# A nanobody against a Geobacillus DUF4277 protein

The surface this nanobody covers is mostly helical, with a stretch of loop alongside. Leucines, an isoleucine and a valine offer nonpolar patches among histidines, lysines and an arginine. It belongs to our target, a DUF4277 domain-containing protein from Geobacillus, and the sequence may represent just one domain.

Target: MNVQVKKVYRNDYLNIISALFKKLGLPQLIDHLVPVDPQCQTRVSDAVQAIIYNLFDGRQALVHVERWAQEIDLEKLVRPGLHPSWLNDDALARHLDRLYGADIHKVISTCLIHIYRKEGLS

Starting nanobody: QVQLVETGGGLVQPGGSLKLSCAASGSISSFDLMGWYRQAPGKQRELVATMNSVGIIISEDSVKGRFTISRDNAKNTVYLQMNSLKPEDTAVYYCNALDLGDDPYDYWGQGTQVTVSS

Predicted starting complex, target first:
Amino acid sequence: MNVQVKKVYRNDYLNIISALFKKLGLPQLIDHLVPVDPQCQTRVSDAVQAIIYNLFDGRQALVHVERWAQEIDLEKLVRPGLHPSWLNDDALARHLDRLYGADIHKVISTCLIHIYRKEGLS
Amino acid sequence: QVQLVETGGGLVQPGGSLKLSCAASGSISSFDLMGWYRQAPGKQRELVATMNSVGIIISEDSVKGRFTISRDNAKNTVYLQMNSLKPEDTAVYYCNALDLGDDPYDYWGQGTQVTVSS
Repeated sequence: MNVQVKKVYRNDYLNIISALFKKLGLPQLIDHLVPVDPQCQTRVSDAVQAIIYNLFDGRQALVHVERWAQEIDLEKLVRPGLHPSWLNDDALARHLDRLYGADIHKVISTCLIHIYRKEGLS
Repeated sequence: QVQLVETGGGLVQPGGSLKLSCAASGSISSFDLMGWYRQAPGKQRELVATMNSVGIIISEDSVKGRFTISRDNAKNTVYLQMNSLKPEDTAVYYCNALDLGDDPYDYWGQGTQVTVSS
């Protein structure tokens, strides 16, 4: 009987960060504030999550996010049906441009106030 | 179940004004965002203006200075005062309310038509 080694994902603490991000409703909040064309394969929240999780995974800023996404359980960390090849440099750049153009200070402030109020820090 | 009801749409001449209203009915305590989106024929739905529970406003650049969003949190109602209307503002305007509680819900109205034409 052959035993095949399953792909091992190094994302223990990323699962906690991902669960918190989703529990706070941040993907929904971001995508309402910075909507994209329904034909796009990715949303702004996909890009934001990938960049944040890549940073917390301890990878250098030089690591290509698409390649990193192939090494982690992307569907679990971000959302079902998300393919690593969709997080290429052009897609990430376009989403960051959208975030910048949407009055990023107000987007960040809205997210922070939401987190503050949900965690009862008033 | 929560229902959003838009009122105030209609036909107006360029340079005119309209005020849209959206009331949320049903069993709900509050919303994290209430706002307005619009969709013109052949275009994707786009954000017009939205306001969070503490009054921070994000709006599309093309409507800044012309459109004013306001909320009455006690009535779960959001308003959009539209001044200096232009033909490119012609669209179906949708009310949206986002509840980010334990079970996040995204509520949309059926839309109200705004037409700006001579």

Numbering is sequential along each chain, without an antibody scheme. All structures and binding effects here are computed, and none has been checked by experiment. Each mutant carries substitutions in the nanobody and is compared with the incumbent, the best design so far.

## The CDR3 and CDR2 contacts

We begin with Asp106His, a large predicted loss. In CDR3, Asp106 hydrogen-bonds to the target's His32 and rests against it, whereas the mutant has no reliable placement. A carboxylate may simply partner that histidine better than another imidazole does.

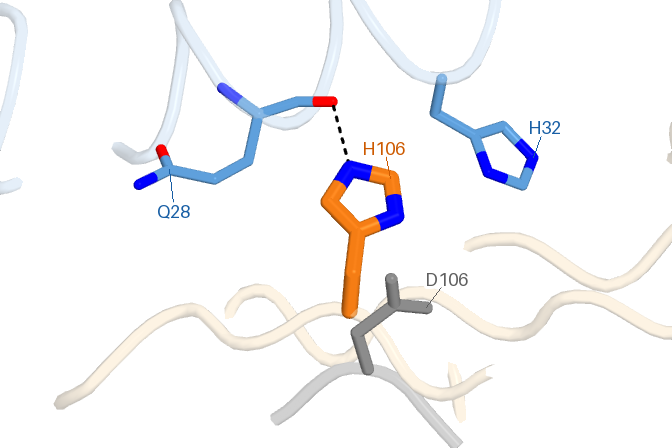
Asp106His near target Gln28 and His32, with the old side chain gray, the new one orange and target residues blue. Dashes in these pictures mark polar contacts in a single prediction; the text goes by what most predictions agree on, which may be fewer bonds.

Thr50Leu + Ile58Leu is predicted to bind worse. In CDR2, Thr50 only grazes the target's Leu33, while Ile58 nestles against that leucine, Lys106 and Val107. The mutant's pose is uncertain, and either substitution could be responsible.

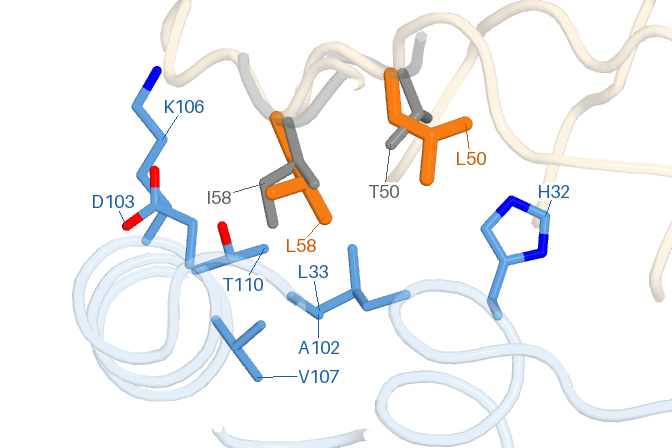
Thr50Leu + Ile58Leu near target Leu33, Lys106 and Val107.

Leu98Phe underperforms in silico. This CDR3 leucine lies against the target's Leu29 and His32. Phenylalanine yields no dependable complex, perhaps because its ring fits poorly there.

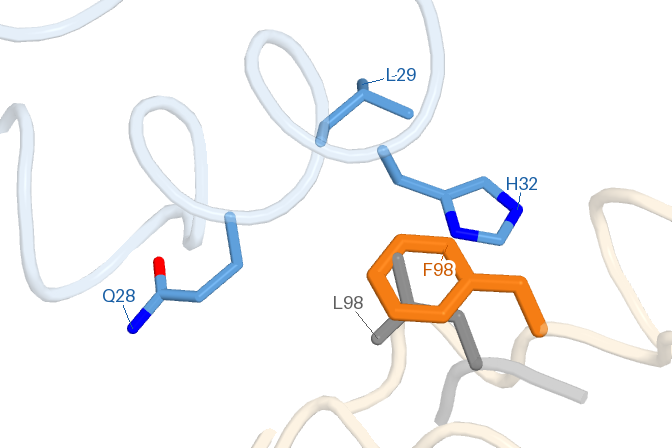
Leu98Phe beside target Gln28, Leu29 and His32.

Val54Phe also gives a predicted loss. Val54, in CDR2, makes a nonpolar contact with the target's Ile113. With the ring, the pose becomes doubtful, suggesting limited room.

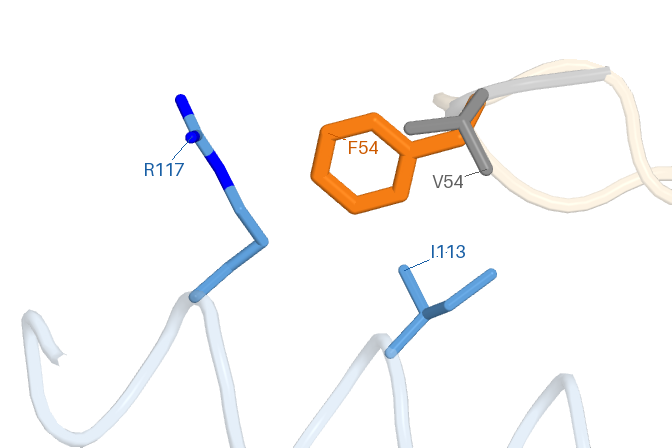
Val54Phe near target Ile113 and Arg117.

Leu100Gln is predicted to bind far worse. Leu100, in CDR3, sits against the target's Gly25, Leu29 and His114, and its backbone hydrogen-bonds to Lys118. The mutant finds no convincing position; a polar amide probably suits this patch badly.

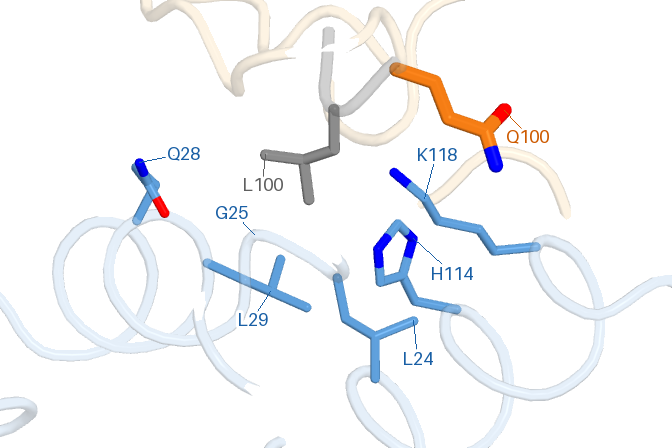
Leu100Gln, overlaid on the earlier pose, near target Gly25, Leu29, His114 and Lys118.

Leu98Asn brings a large predicted loss and an unresolved pose. Asparagine is close to leucine in size but polar, so it likely cannot replace the packing against target Leu29 and His32.

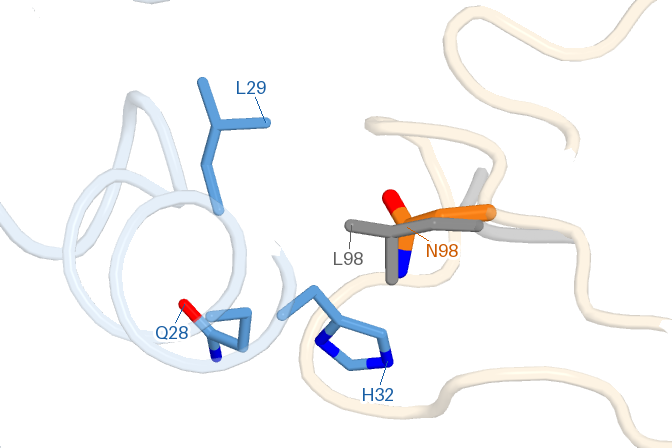
Leu98Asn, overlaid on the earlier pose, beside target Gln28, Leu29 and His32.

Ile57Thr + Asp106Glu underperforms badly in silico, with no trustworthy pose. Ile57, in CDR2, hydrogen-bonds to the target's Lys106 through its backbone, which threonine could also do. Glutamate keeps aspartate's charge but may overreach the target's His32, though this pair cannot assign blame.

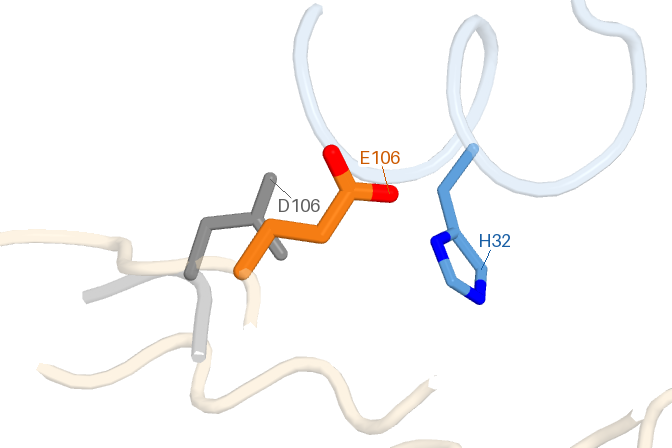
Asp106Glu beside target His32.

## Around the CDR2 strand and the CDR3 leucines

With Asn52Ser + Ile58Ala, predicted binding falls sharply. Asn52, in CDR2, leans on the target's Thr110, and Ile58 covers the neighboring nonpolar patch. Both side chains shrink, and lost packing at either could explain the uncertain placement.

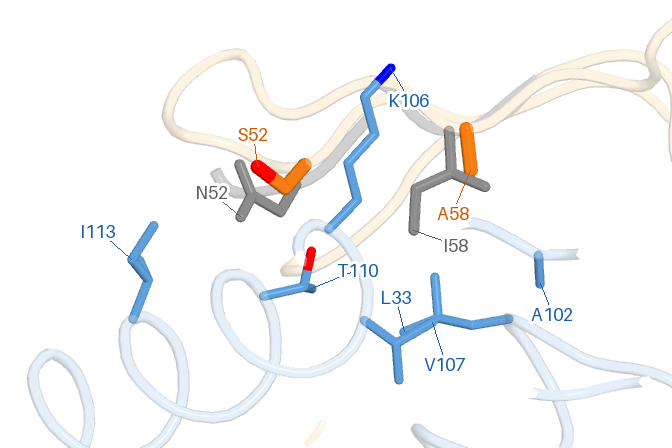
Asn52Ser + Ile58Ala near target Leu33, Lys106, Val107 and Thr110.

Ile58Glu + Asn96His is another large predicted loss. Asn96, in CDR3, only brushes the target's His32, while glutamate would bring a charge toward target Leu33 and Val107. That could be costly despite the nearby lysine, but there is no firm pose, and the effects are inseparable.

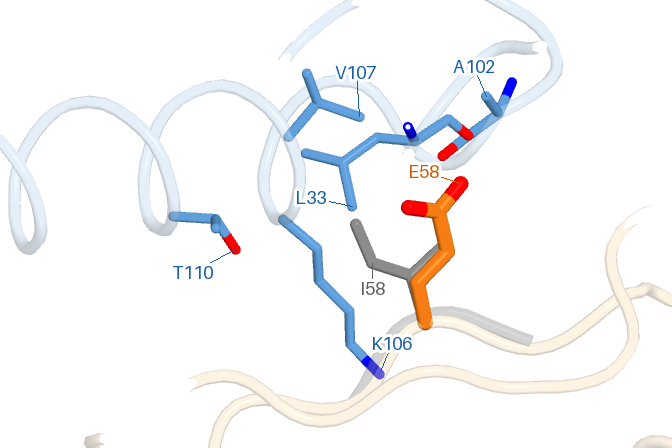
Ile58Glu, overlaid on the earlier pose, near target Leu33, Lys106 and Val107.

Ile57Val leaves predicted binding essentially unchanged, and we keep isoleucine. The backbone hydrogen bond to target Lys106 survives, so this side chain seems to matter little.

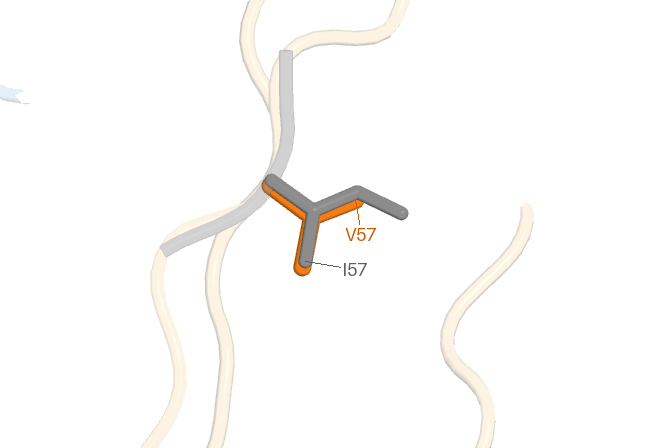
Ile57Val, with no target residue close enough to draw.

Leu100Tyr fares far worse in silico and cannot be placed with confidence. Tyrosine may be too bulky for leucine's spot against target Gly25, Leu29 and His114. Together with glutamine, it suggests a preference for a compact nonpolar side chain.

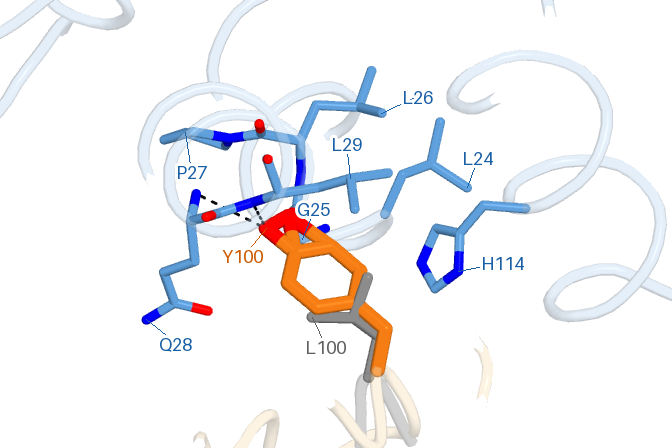
Leu100Tyr near target Gly25, Leu29 and His114.

Ile58Gly is predicted to bind worse, again without a settled pose. It removes the side chain that meets target Leu33, Lys106 and Val107, and may loosen the backbone. The loss is smaller than for the alanine and glutamate pairs, so their partner substitutions may have contributed.

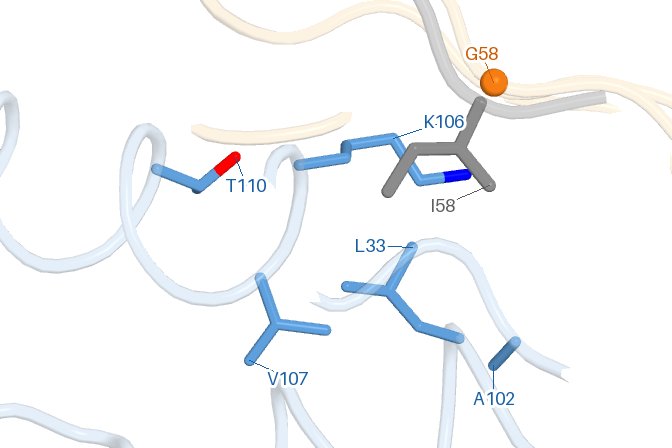
Ile58Gly near target Leu33, Lys106 and Val107.

Ser53Ile outperforms the incumbent in silico and takes its place. In CDR2, serine's hydrogen bond to the target's Arg117 gives way to isoleucine packing against the same residue. Arginine has a hydrocarbon stem, and nonpolar contact there may be worth more than a hydrogen bond competing with water.

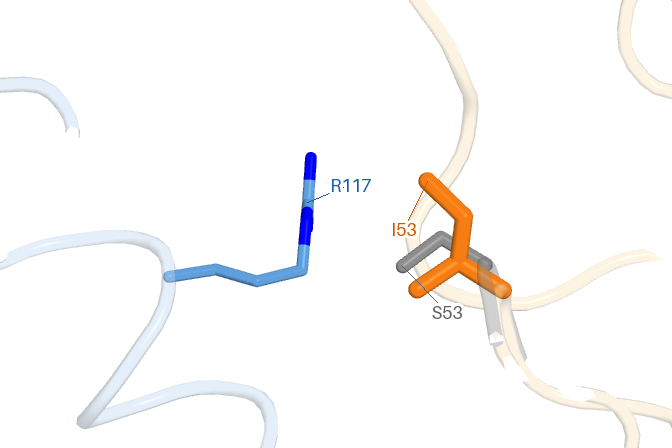
Ser53Ile beside target Arg117.

On that background, Leu98Val produces a large predicted loss and no credible pose. Valine is nonpolar but may be too short to reach target Leu29 and His32. Larger, smaller and polar replacements have all underperformed here, pointing to leucine's particular shape.

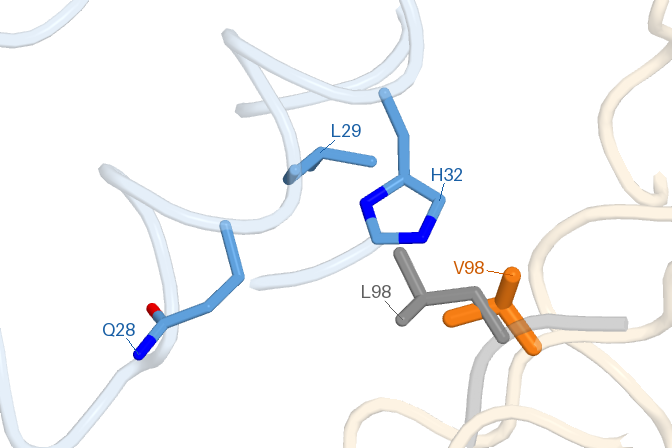
Leu98Val beside target Gln28, Leu29 and His32.

## CDR1 and its neighbors

Met34Val delivers a large predicted gain and becomes the incumbent. Neither side chain at this CDR1 position keeps steady contact with the target. Elsewhere, the framework's Leu47 gains contact with target Leu33, while Ile58 loses it. An internal adjustment of the nanobody is plausible, but the contacts do not explain so large an effect.

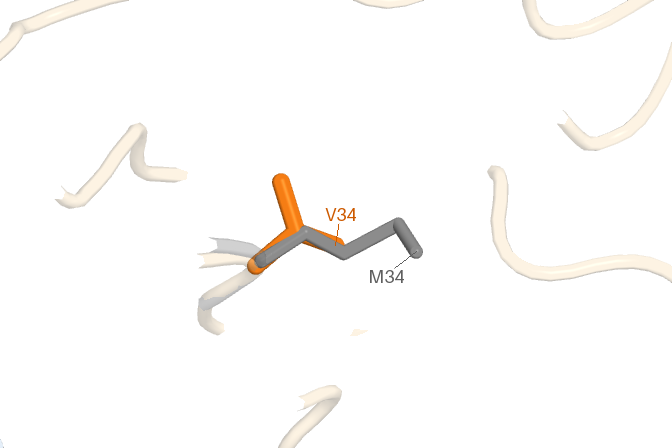
Met34Val, with no target residue close enough to draw.

Leu33Thr + Asp106Arg is predicted to bind much worse, leaving the pose in doubt. In the incumbent, the nanobody's Leu33 meets the target's Leu33, and Asp106 hydrogen-bonds to target His32. Reduced packing, the charge reversal or both may be at fault.

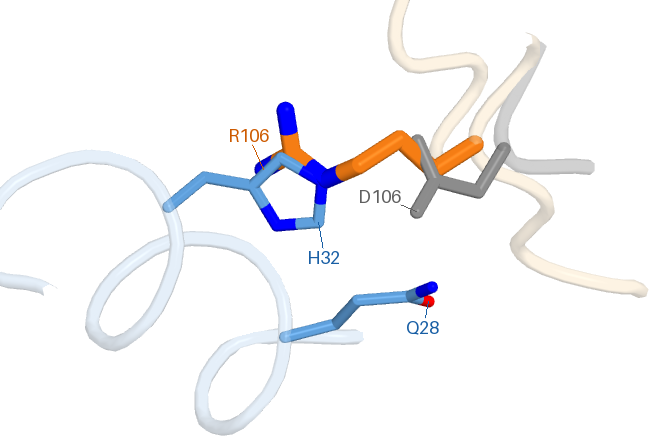
Asp106Arg, overlaid on the earlier pose, near target Gln28 and His32.

Asp32Thr + Ile57Thr is a predicted gain, and both substitutions carry forward. In CDR1, Asp32 had a hydrogen bond to target His114 and a salt bridge to Arg117; threonine instead lies against target Leu29 and His114. Thr57 retains the backbone bond to target Lys106. The new packing may outweigh the lost polar contacts, but neither substitution is tested alone. Threonine's acceptability at 57 here also casts suspicion on Asp106Glu in the earlier pair.

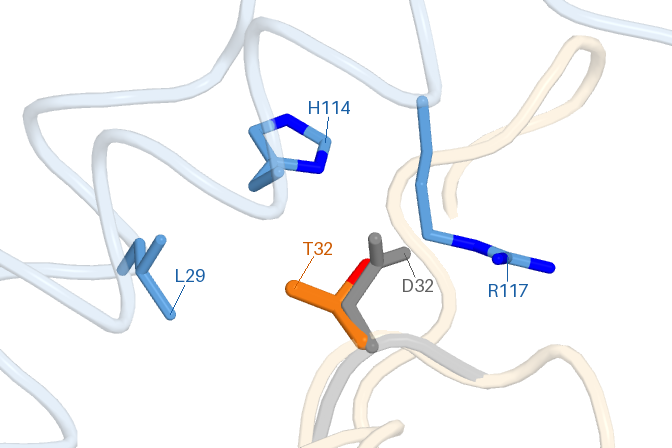
Asp32Thr near target Leu29, His114 and Arg117.

Ser29Ala makes no appreciable difference in silico, so serine stays. Neither residue at this CDR1 position steadily touches the target. The backbone hydrogen bond from the nanobody's Gly101 to target Lys118 disappears, with no evident predicted cost.

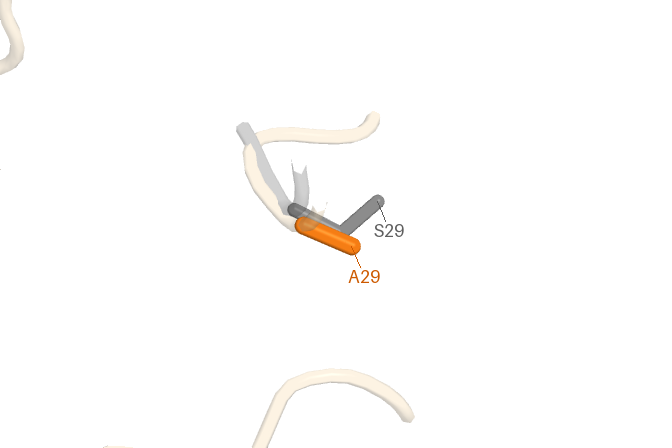
Ser29Ala, with no target residue close enough to draw.

## The whole interface

The best design combines Asp32Thr + Met34Val + Ser53Ile + Ile57Thr. It is predicted to bind far better than the starting nanobody, with a confidently modeled interface.

Final nanobody: QVQLVETGGGLVQPGGSLKLSCAASGSISSFTLVGWYRQAPGKQRELVATMNIVGITISEDSVKGRFTISRDNAKNTVYLQMNSLKPEDTAVYYCNALDLGDDPYDYWGQGTQVTVSS

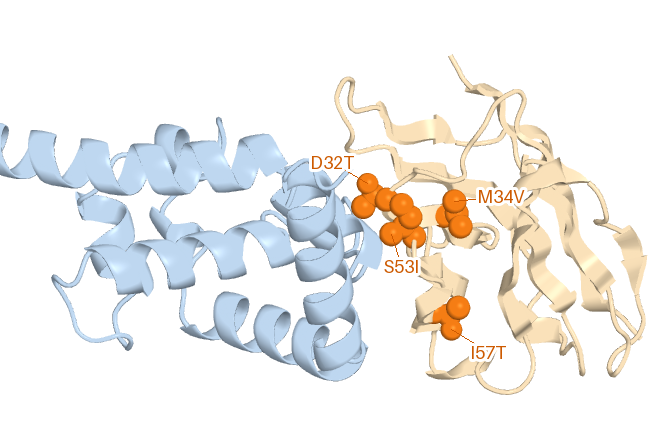
The final complex, with the target pale blue, the nanobody pale orange and side chains that differ from the start as orange spheres.

What does this target want? The predictions favor well-fitted aliphatic side chains on its helices: nanobody Leu98 against target Leu29 and His32, Leu100 against Gly25, Leu29 and His114, and Ile58 against Lys106 and Val107. They also favor a small valine at 54, facing target Ile113, and isoleucine over serine at 53, facing Arg117. The nanobody's Leu33 and Leu47 add cover over target Leu33.

Among polar contacts, the models favor keeping Asp106 paired with target His32. Backbone hydrogen bonds run from nanobody position 57 to target Lys106 and from 100 and 101 to Lys118, and position 57 accepts isoleucine, valine or threonine. Valine is favored over methionine at 34, away from direct contact, and threonine at 32 is supported only in combination with Thr57.

The predictions argue against aromatic rings at 54, 98 and 100, polar amides at 98 and 100, shortening 98 or stripping the side chain from 58, and replacing Asp106.